# Mutations in an antibody Fv designed against a colicin D immunity protein domain

The target is a colicin D immunity protein domain-containing protein from Gammaproteobacteria.

Target sequence: MVTPLIQLALDFNNGKMSAVDFADTYTDMWFSDDQTLGQNDDDTFEIASAIGGDCELFNPDDDRLSGELDETTLRKNVKEYLREITV

Starting Fv, numbered sequentially along each chain: VH: EVQLVESGGGLVQPGGSLRLSCAASGFTLRFKEIHWVRQAPGKGLEWVAYIRLVPPSTSYADSVKGRFTISADTSKNTAYLQMNSLRAEDTAVYYCARLALLFGPGSGYYSGLALDYWGQGTLVTVSS VL: DIQMTQSPSSLSASVGDRVTITCRASQSIRKYLAWYQQKPGKAPKLLIYSATSLQSGVPSRFSGSRSGTDFTLTISSLQPEDFATYYCQQLVFERHTFGQGTKVEIK

Here is the predicted structure of the unmutated complex.
Amino acid sequence: MVTPLIQLALDFNNGKMSAVDFADTYTDMWFSDDQTLGQNDDDTFEIASAIGGDCELFNPDDDRLSGELDETTLRKNVKEYLREITV
Amino acid sequence: EVQLVESGGGLVQPGGSLRLSCAASGFTLRFKEIHWVRQAPGKGLEWVAYIRLVPPSTSYADSVKGRFTISADTSKNTAYLQMNSLRAEDTAVYYCARLALLFGPGSGYYSGLALDYWGQGTLVTVSS
Amino acid sequence: DIQMTQSPSSLSASVGDRVTITCRASQSIRKYLAWYQQKPGKAPKLLIYSATSLQSGVPSRFSGSRSGTDFTLTISSLQPEDFATYYCQQLVFERHTFGQGTKVEIK
Repeated sequence: MVTPLIQLALDFNNGKMSAVDFADTYTDMWFSDDQTLGQNDDDTFEIASAIGGDCELFNPDDDRLSGELDETTLRKNVKEYLREITV
Repeated sequence: EVQLVESGGGLVQPGGSLRLSCAASGFTLRFKEIHWVRQAPGKGLEWVAYIRLVPPSTSYADSVKGRFTISADTSKNTAYLQMNSLRAEDTAVYYCARLALLFGPGSGYYSGLALDYWGQGTLVTVSS
Repeated sequence: DIQMTQSPSSLSASVGDRVTITCRASQSIRKYLAWYQQKPGKAPKLLIYSATSLQSGVPSRFSGSRSGTDFTLTISSLQPEDFATYYCQQLVFERHTFGQGTKVEIK
């Protein structure tokens, strides 16, 4: 289950998706999991979890609270998370 | 098995310095935020600072900004709070705590942020 | 700055009582609120996250609710181990502000 989530993040990082579509799809995939998340208990799971957290904090609208993320910050953070997986 | 253990508290004179340690076990601190929260004798909880390493971020309460510096050493799985120019009002028990995004499995639940594990605290006394 | 105002500052109650503690945010924090329990000489313990979600291992007599910027912690039937101080915390603004606490004492 983690591999499809990481692939979605790679597509987003490569400009293939809007931030709204990414956050919605990522969150739906995360909460639809049948409890296979965390079975490997490795750095990849930690990164997938961190991306999921940022998707929950993402708010594209102008009523965004200061601890919520805009698109620029979401893209920046996902790029940094993905660097932790790749050598 | 998640544990946080603070150390380094003690008695110090005003204007002095002290370094607190927060040793983490049962998780890798690289991917979590570590927060410092203090409690003056007989008073409530006051947030002090946090550090996150991925992506890098730190923040400080106004009451300590410029005097305290938070850092971490991933090889020791330990966070630090360097406290300089200490004042009597810095006297408190200092807790470190882990911020986690809490997820449950399956449909119908939702995520949230919280300080889910706390250390036992270490006492800092600033007194002439 | 976000102010988190807890009420009451203290209360006295008997075992079996229904206890209600409130926390008001000075502006919208959406669901980004946690409740903690602290006993004397101990670190705080997480009870509720996201305003309404019960932390694993916390008894079901604890519940949280939200109406706008007003948040409520309820203990449906107070037990001897529930005499403690309770804190709310907002987790969306940079300072991660705590309420001033509510001490629940035996009557």

All structures and changes in binding described here are predicted, and none is measured.

## 1. Heavy-chain Phe31→Ile

Under heavy-chain Phe31→Ile, the predicted affinity hardly moves. In CDR-H1, the phenylalanine lies against target Asp43, Glu46, Ile47 and Glu84, whereas isoleucine reaches only Glu46 and Ile47. A smaller hydrophobic group apparently suffices on this helical surface. The starting design remains the incumbent, the best design so far.

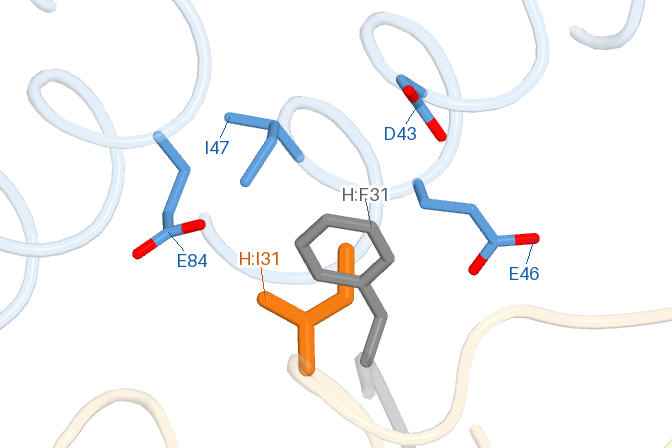
Heavy-chain Phe31→Ile beside target Asp43, Glu46, Ile47 and Glu84, with the old side chain gray, the new one orange and target residues blue. Dashes in these pictures mark polar contacts in a single prediction; the text follows the consensus of the predictions, so the two can differ.

## 2. Heavy-chain Leu101→Phe

Predicted binding under heavy-chain Leu101→Phe is improved. The CDR-H3 leucine meets only target Gly53, while phenylalanine also extends to Glu56 and Leu57. Glycine has no side chain and so leaves an open patch on a helix, which a broad, flat ring may cover better than leucine does. The variant becomes the incumbent.

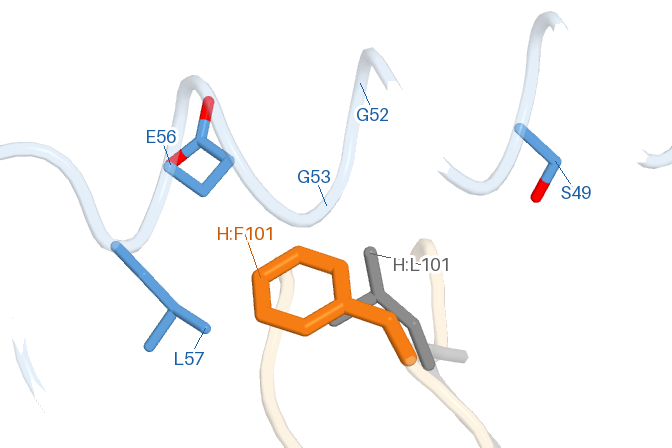
Heavy-chain Leu101→Phe with target Ser49, Gly52, Gly53, Glu56 and Leu57.

## 3. Heavy-chain Phe103→Val

Against the incumbent, the heavy-chain Phe103→Val variant wins on computed affinity. Valine keeps this CDR-H3 position's contacts with target Trp30 and Phe31. Meanwhile, heavy-chain Phe101 gains target Trp30 and Gly52, and heavy-chain Thr28 forms a hydrogen bond to target Asp43. The smaller side chain may give the neighboring ring room to settle. Val103 joins Phe101 in the new incumbent.

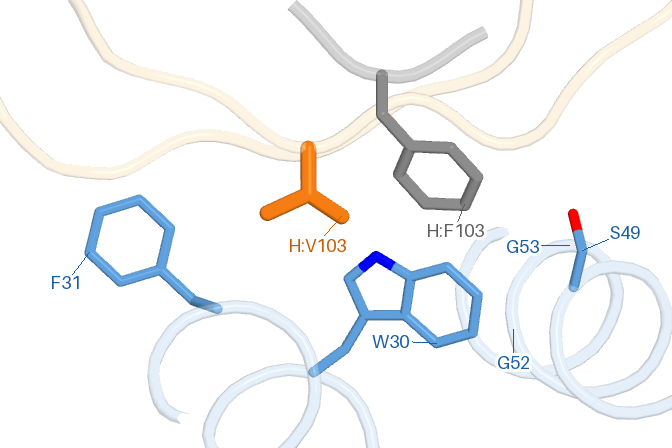
Heavy-chain Phe103→Val with target Trp30, Phe31, Ser49, Gly52 and Gly53.

## 4. Heavy-chain Lys32→Tyr

Once heavy-chain Lys32→Tyr is made, the binder is expected to grip the target about as tightly as the incumbent does. The CDR-H1 lysine's salt bridge to target Glu46 gives way to tyrosine resting against the same residue. Heavy-chain Thr28 also moves its hydrogen bonding from target Asp43 to Glu46, which may offset the lost charge pair. Lys32 stays.

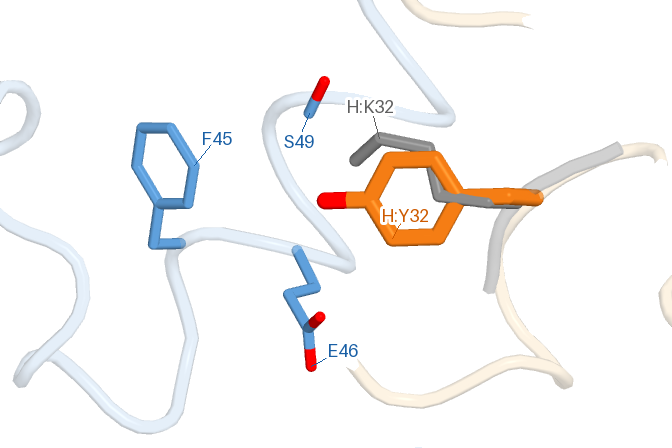
Heavy-chain Lys32→Tyr with target Phe45, Glu46 and Ser49.

## 5. Heavy-chain Tyr109→Pro

Under heavy-chain Tyr109→Pro, the modelled affinity moves downward. The CDR-H3 tyrosine leans on target Phe31, but proline finds no lasting partner, and heavy-chain Leu113 loses touch with target Glu56. Proline both removes an aromatic ring and restricts the loop's backbone, and either effect could contribute. The incumbent keeps Tyr109.

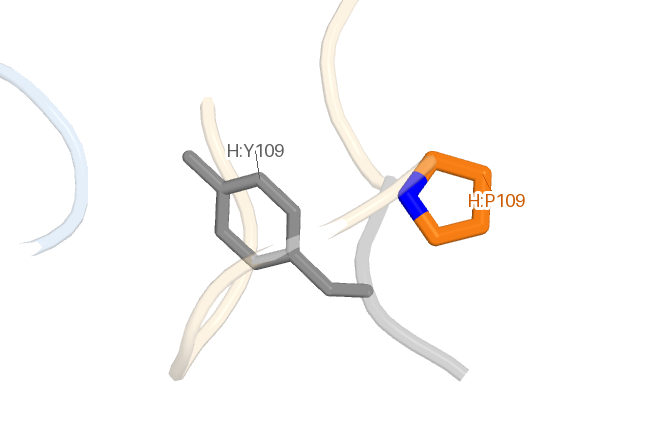
Heavy-chain Tyr109→Pro, with the old binder laid onto the new pose and no target residue near enough to draw.

## 6. Heavy-chain Val54→Ile

Predicted binding under heavy-chain Val54→Ile is essentially preserved. Both side chains sit in CDR-H2 against target Glu80, Tyr81 and Glu84, and the variant adds a backbone hydrogen bond to Tyr81. Heavy-chain Arg52 gains a salt bridge to target Asp54 and a hydrogen bond to Tyr81, but heavy-chain Pro55 loses target Glu80 and Tyr81. These changes seem to cancel, and Val54 is retained.

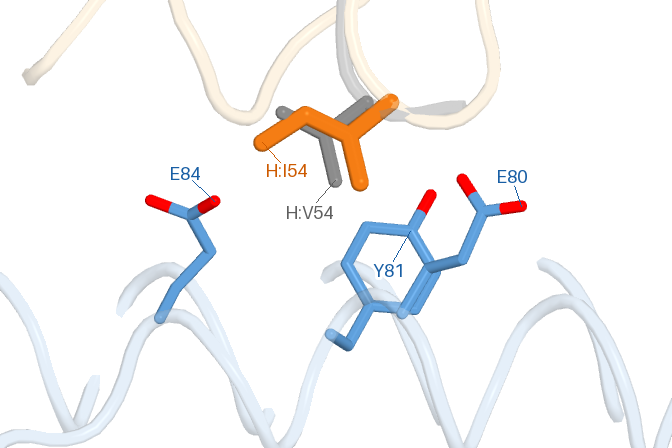
Heavy-chain Val54→Ile with target Glu80, Tyr81 and Glu84.

## 7. Light-chain Arg30→Tyr

The light-chain Arg30→Tyr variant loses to the incumbent on predicted affinity. From CDR-L1, arginine engages an acidic target loop, forming salt bridges with Asp63 and Glu68, hydrogen bonding to the Asp63 backbone and lying along Leu65. Tyrosine only grazes Leu65 and Glu68, and heavy-chain Thr28, Phe101 and Tyr109 also lose contacts. A neutral ring appears unable to replace the positive charge, so Arg30 stays.

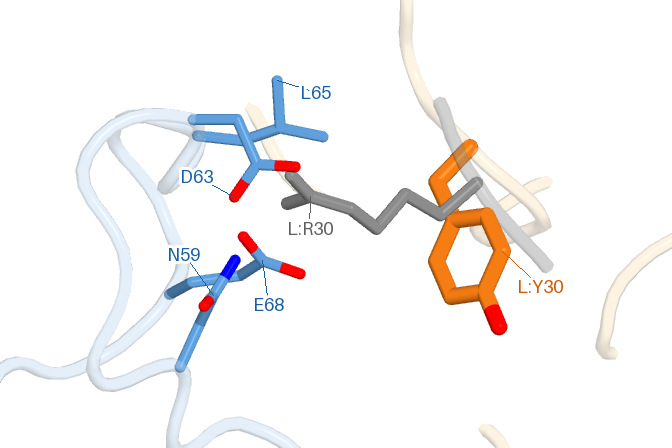
Light-chain Arg30→Tyr with target Asn59, Asp63, Leu65 and Glu68.

## 8. Light-chain Phe93→Gly

Once light-chain Phe93→Gly is made, the binder is expected to hold the target more loosely than the incumbent does. The CDR-L3 phenylalanine covers target Leu65, while glycine makes no persistent contact. Uncovering this hydrophobic loop residue is a likely cost, and glycine may also make CDR-L3 more flexible. The mutation is dropped.

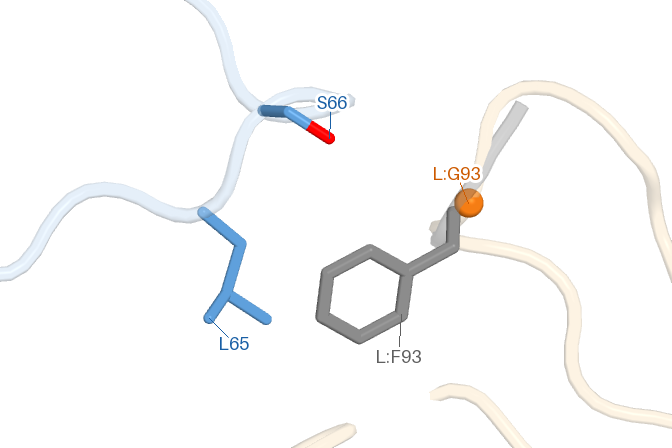
Light-chain Phe93→Gly with target Leu65 and Ser66.

## 9. Light-chain Ser28→Gly

Under light-chain Ser28→Gly, the computed affinity stays about level. Serine and glycine alike only brush target Leu65 from CDR-L1. At this edge of the interface, the serine hydroxyl seems to contribute little. The incumbent is unchanged.

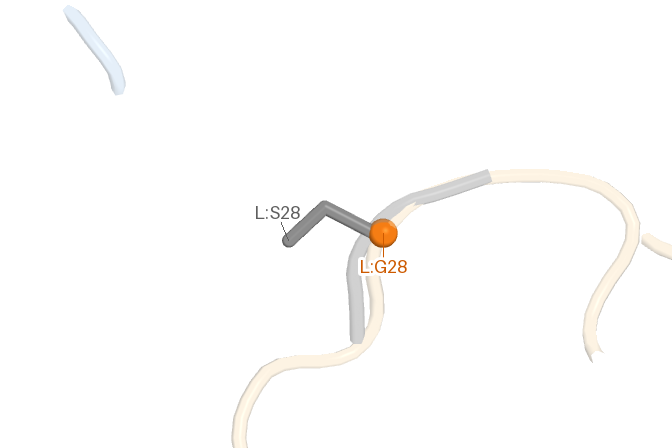
Light-chain Ser28→Gly, with no target residue close enough to be shown.

## 10. Heavy-chain Phe101→Arg

Predicted binding under heavy-chain Phe101→Arg is impaired. The incumbent's ring spans target Trp30, Ser49, Gly52, Gly53 and Glu56, and arginine trades all of this for a salt bridge to target Asp54. Heavy-chain Leu102 takes over target Trp30 and Phe31 from heavy-chain Val103, and the Thr28 hydrogen bond disappears. Taken with the leucine comparison, this suggests that the site rewards broad nonpolar coverage more than a charge pair. Phe101 is kept.

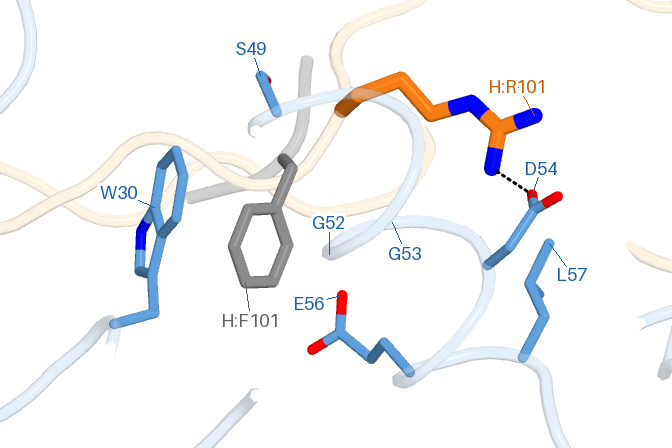
Heavy-chain Phe101→Arg with target Trp30, Ser49, Gly52, Gly53, Asp54, Glu56 and Leu57.

## 11. Light-chain Arg30→Leu

Against the incumbent, the light-chain Arg30→Leu variant loses heavily on modelled affinity. Leucine preserves the contact with target Leu65 but none of arginine's polar interactions with Asp63 and Glu68. The binder also settles differently on the target, with heavy-chain Thr28 losing target Asp43 and heavy-chain Phe101 losing target Trp30 and Gly52. The arginine may therefore help position the whole Fv, and it is retained.

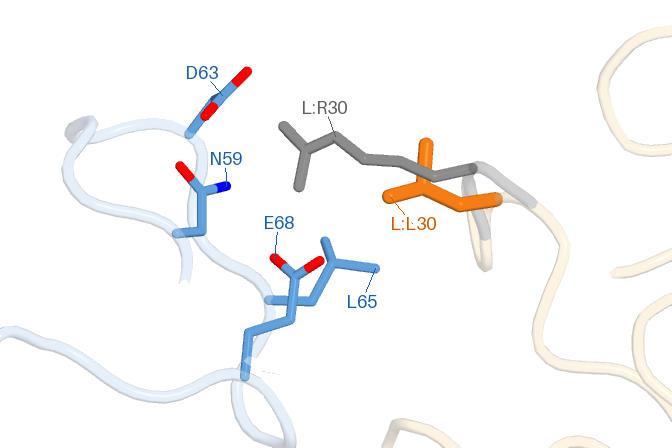
Light-chain Arg30→Leu with target Asn59, Asp63, Leu65 and Glu68.

## 12. Heavy-chain Gly104→Leu

Once heavy-chain Gly104→Leu is made, the predicted grip is looser than the incumbent's. The CDR-H3 glycine lightly touches target Phe31, and leucine has no consistent partner. Heavy-chain Pro105 gains target Trp30 and Leu37, but heavy-chain Phe101 loses Trp30 and Gly52, and the Thr28 hydrogen bond breaks. Glycine may permit a loop shape that leucine disfavors. The incumbent keeps Gly104.

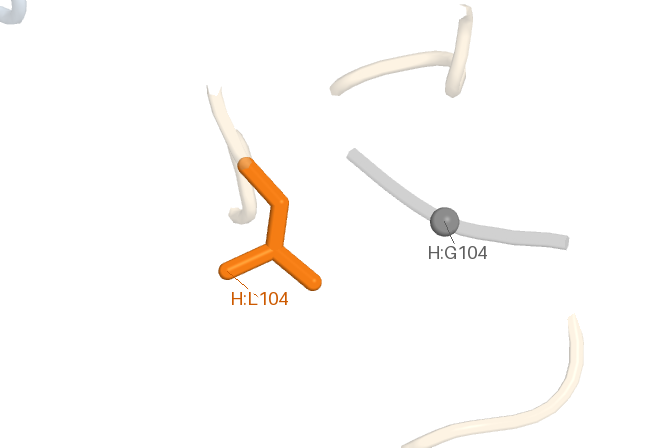
Heavy-chain Gly104→Leu, with the old binder superposed on the new pose and no target residue near enough to draw.

## 13. Light-chain Tyr32→Asn

Under light-chain Tyr32→Asn, the predicted affinity falls. The CDR-L1 tyrosine rests against target Leu57 and Glu68 and hydrogen bonds to Glu68 and the Glu56 backbone. Asparagine merely skims Leu57. Light-chain Arg30 gains packing against Glu68, while heavy-chain Leu113 loses Glu56. Although polar, asparagine is probably too short to link the target's helix and loop as tyrosine does. Tyr32 stays.

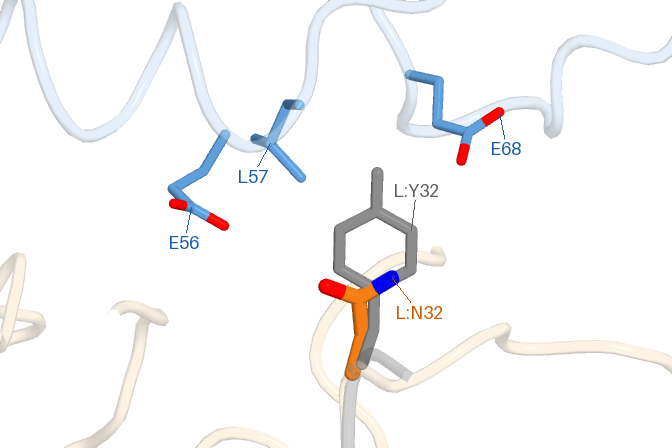
Light-chain Tyr32→Asn with target Glu56, Leu57 and Glu68.

## 14. Light-chain Arg30→Val

Computed binding under light-chain Arg30→Val is severely impaired. Valine gives up the bonds to target Asp63 and Glu68 and scarcely reaches Leu65. In the heavy chain, Tyr110 replaces Tyr109 against target Phe31, and Thr28 and Ser111 lose their hydrogen bonds. Tyrosine, leucine and valine all lack arginine's charge, the likeliest shared reason for their predicted losses. The incumbent stands.

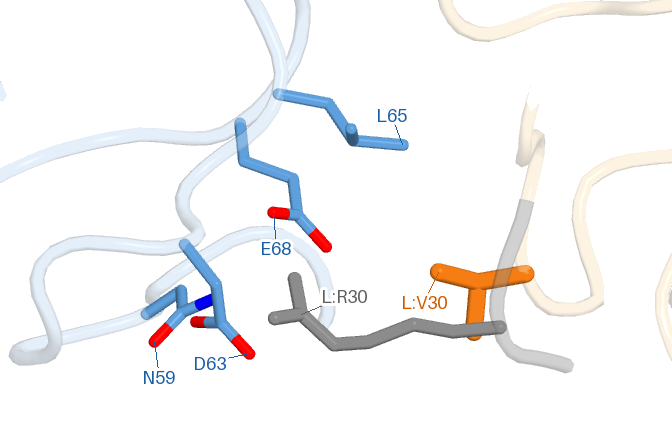
Light-chain Arg30→Val with target Asn59, Asp63, Leu65 and Glu68.

## 15. Heavy-chain Ser111→Gln

The heavy-chain Ser111→Gln variant loses to the incumbent on predicted affinity. The CDR-H3 serine hydrogen bonds to target Glu56. Glutamine instead bonds to the target Gly53 backbone and lies against Trp30, Gly52 and Glu56, exactly the residues that heavy-chain Phe101 now loses while gaining target Leu57. The longer side chain appears to crowd the ring out of its site, so its own new contacts bring no net benefit. Ser111 is retained.

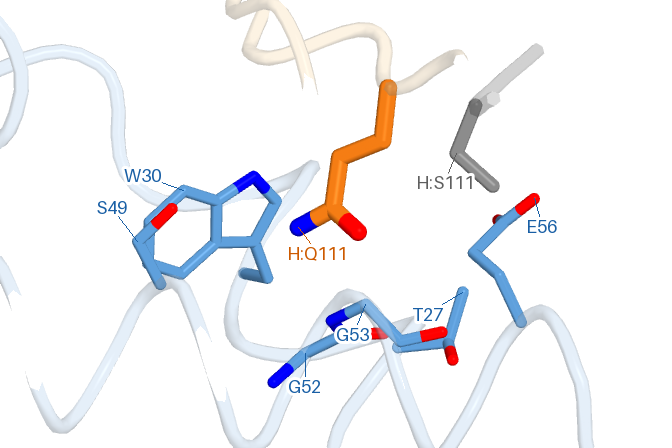
Heavy-chain Ser111→Gln with target Thr27, Trp30, Ser49, Gly52, Gly53 and Glu56.

## 16. Light-chain Ser28→Arg

Once light-chain Ser28→Arg is made, the binder is expected to hold the target about as firmly as the incumbent does. Serine's glancing contact with target Leu65 is replaced by a salt bridge to target Asp63. The new pair may add little because it is peripheral and because light-chain Arg30 already engages Asp63 in the incumbent. As with glycine, the position looks tolerant, and Ser28 stays.

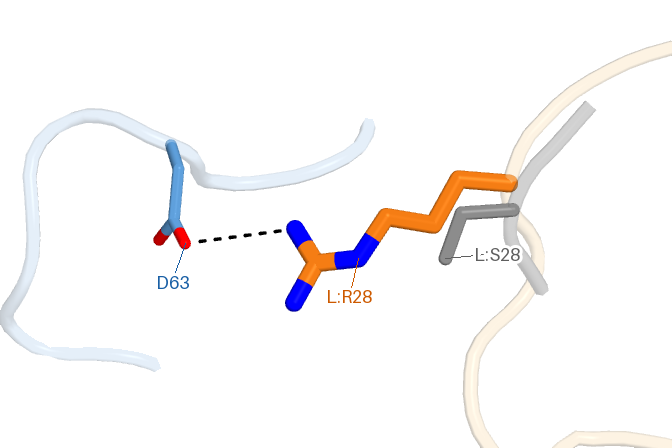
Light-chain Ser28→Arg with target Asp63.

## What the target asks of a binder

The best design carries heavy-chain Leu101→Phe and Phe103→Val, with the light chain unchanged. It is predicted to bind better than the starting design, and its modelled interface is of moderate confidence.

Final sequence: VH: EVQLVESGGGLVQPGGSLRLSCAASGFTLRFKEIHWVRQAPGKGLEWVAYIRLVPPSTSYADSVKGRFTISADTSKNTAYLQMNSLRAEDTAVYYCARLAFLVGPGSGYYSGLALDYWGQGTLVTVSS VL: DIQMTQSPSSLSASVGDRVTITCRASQSIRKYLAWYQQKPGKAPKLLIYSATSLQSGVPSRFSGSRSGTDFTLTISSLQPEDFATYYCQQLVFERHTFGQGTKVEIK

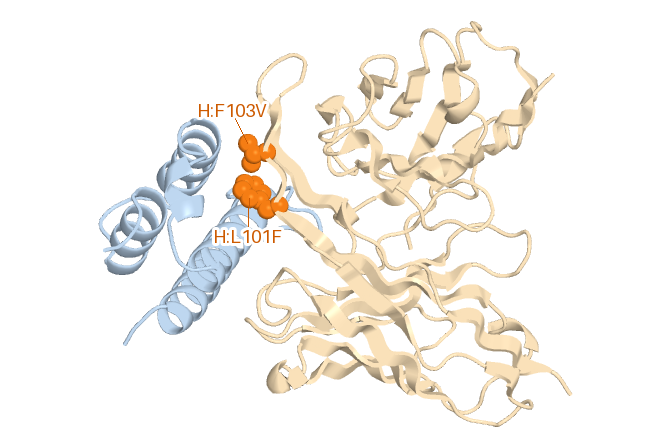
The whole final complex, with the target pale blue, the binder pale orange and the side chains that differ from the start as orange spheres.

On the helical surface around target Trp30, Phe31, Gly52 and Gly53, the predictions favor an aromatic ring at heavy-chain 101 with room around it. That means a compact hydrophobic residue at 103, glycine at 104 and a small hydrogen-bonding residue at 111 facing target Glu56. Heavy-chain Tyr109 is also worth keeping against target Phe31.

At the target loop from Asp63 to Glu68, they favor a long, positively charged side chain at light-chain 30, where the substitutions tried include the largest predicted losses. They also favor tyrosine at light-chain 32, for its combination of packing and hydrogen bonding, and a large hydrophobic residue at light-chain 93 over target Leu65.

Heavy-chain 31, 32 and 54 and light-chain 28 tolerate the substitutions tried, with no clear predicted gain. The changes to avoid are those that neutralize light-chain Arg30, strip away the rings at light-chain 32 and 93 or heavy-chain 109, or displace heavy-chain Phe101, even in exchange for a new salt bridge or hydrogen bond.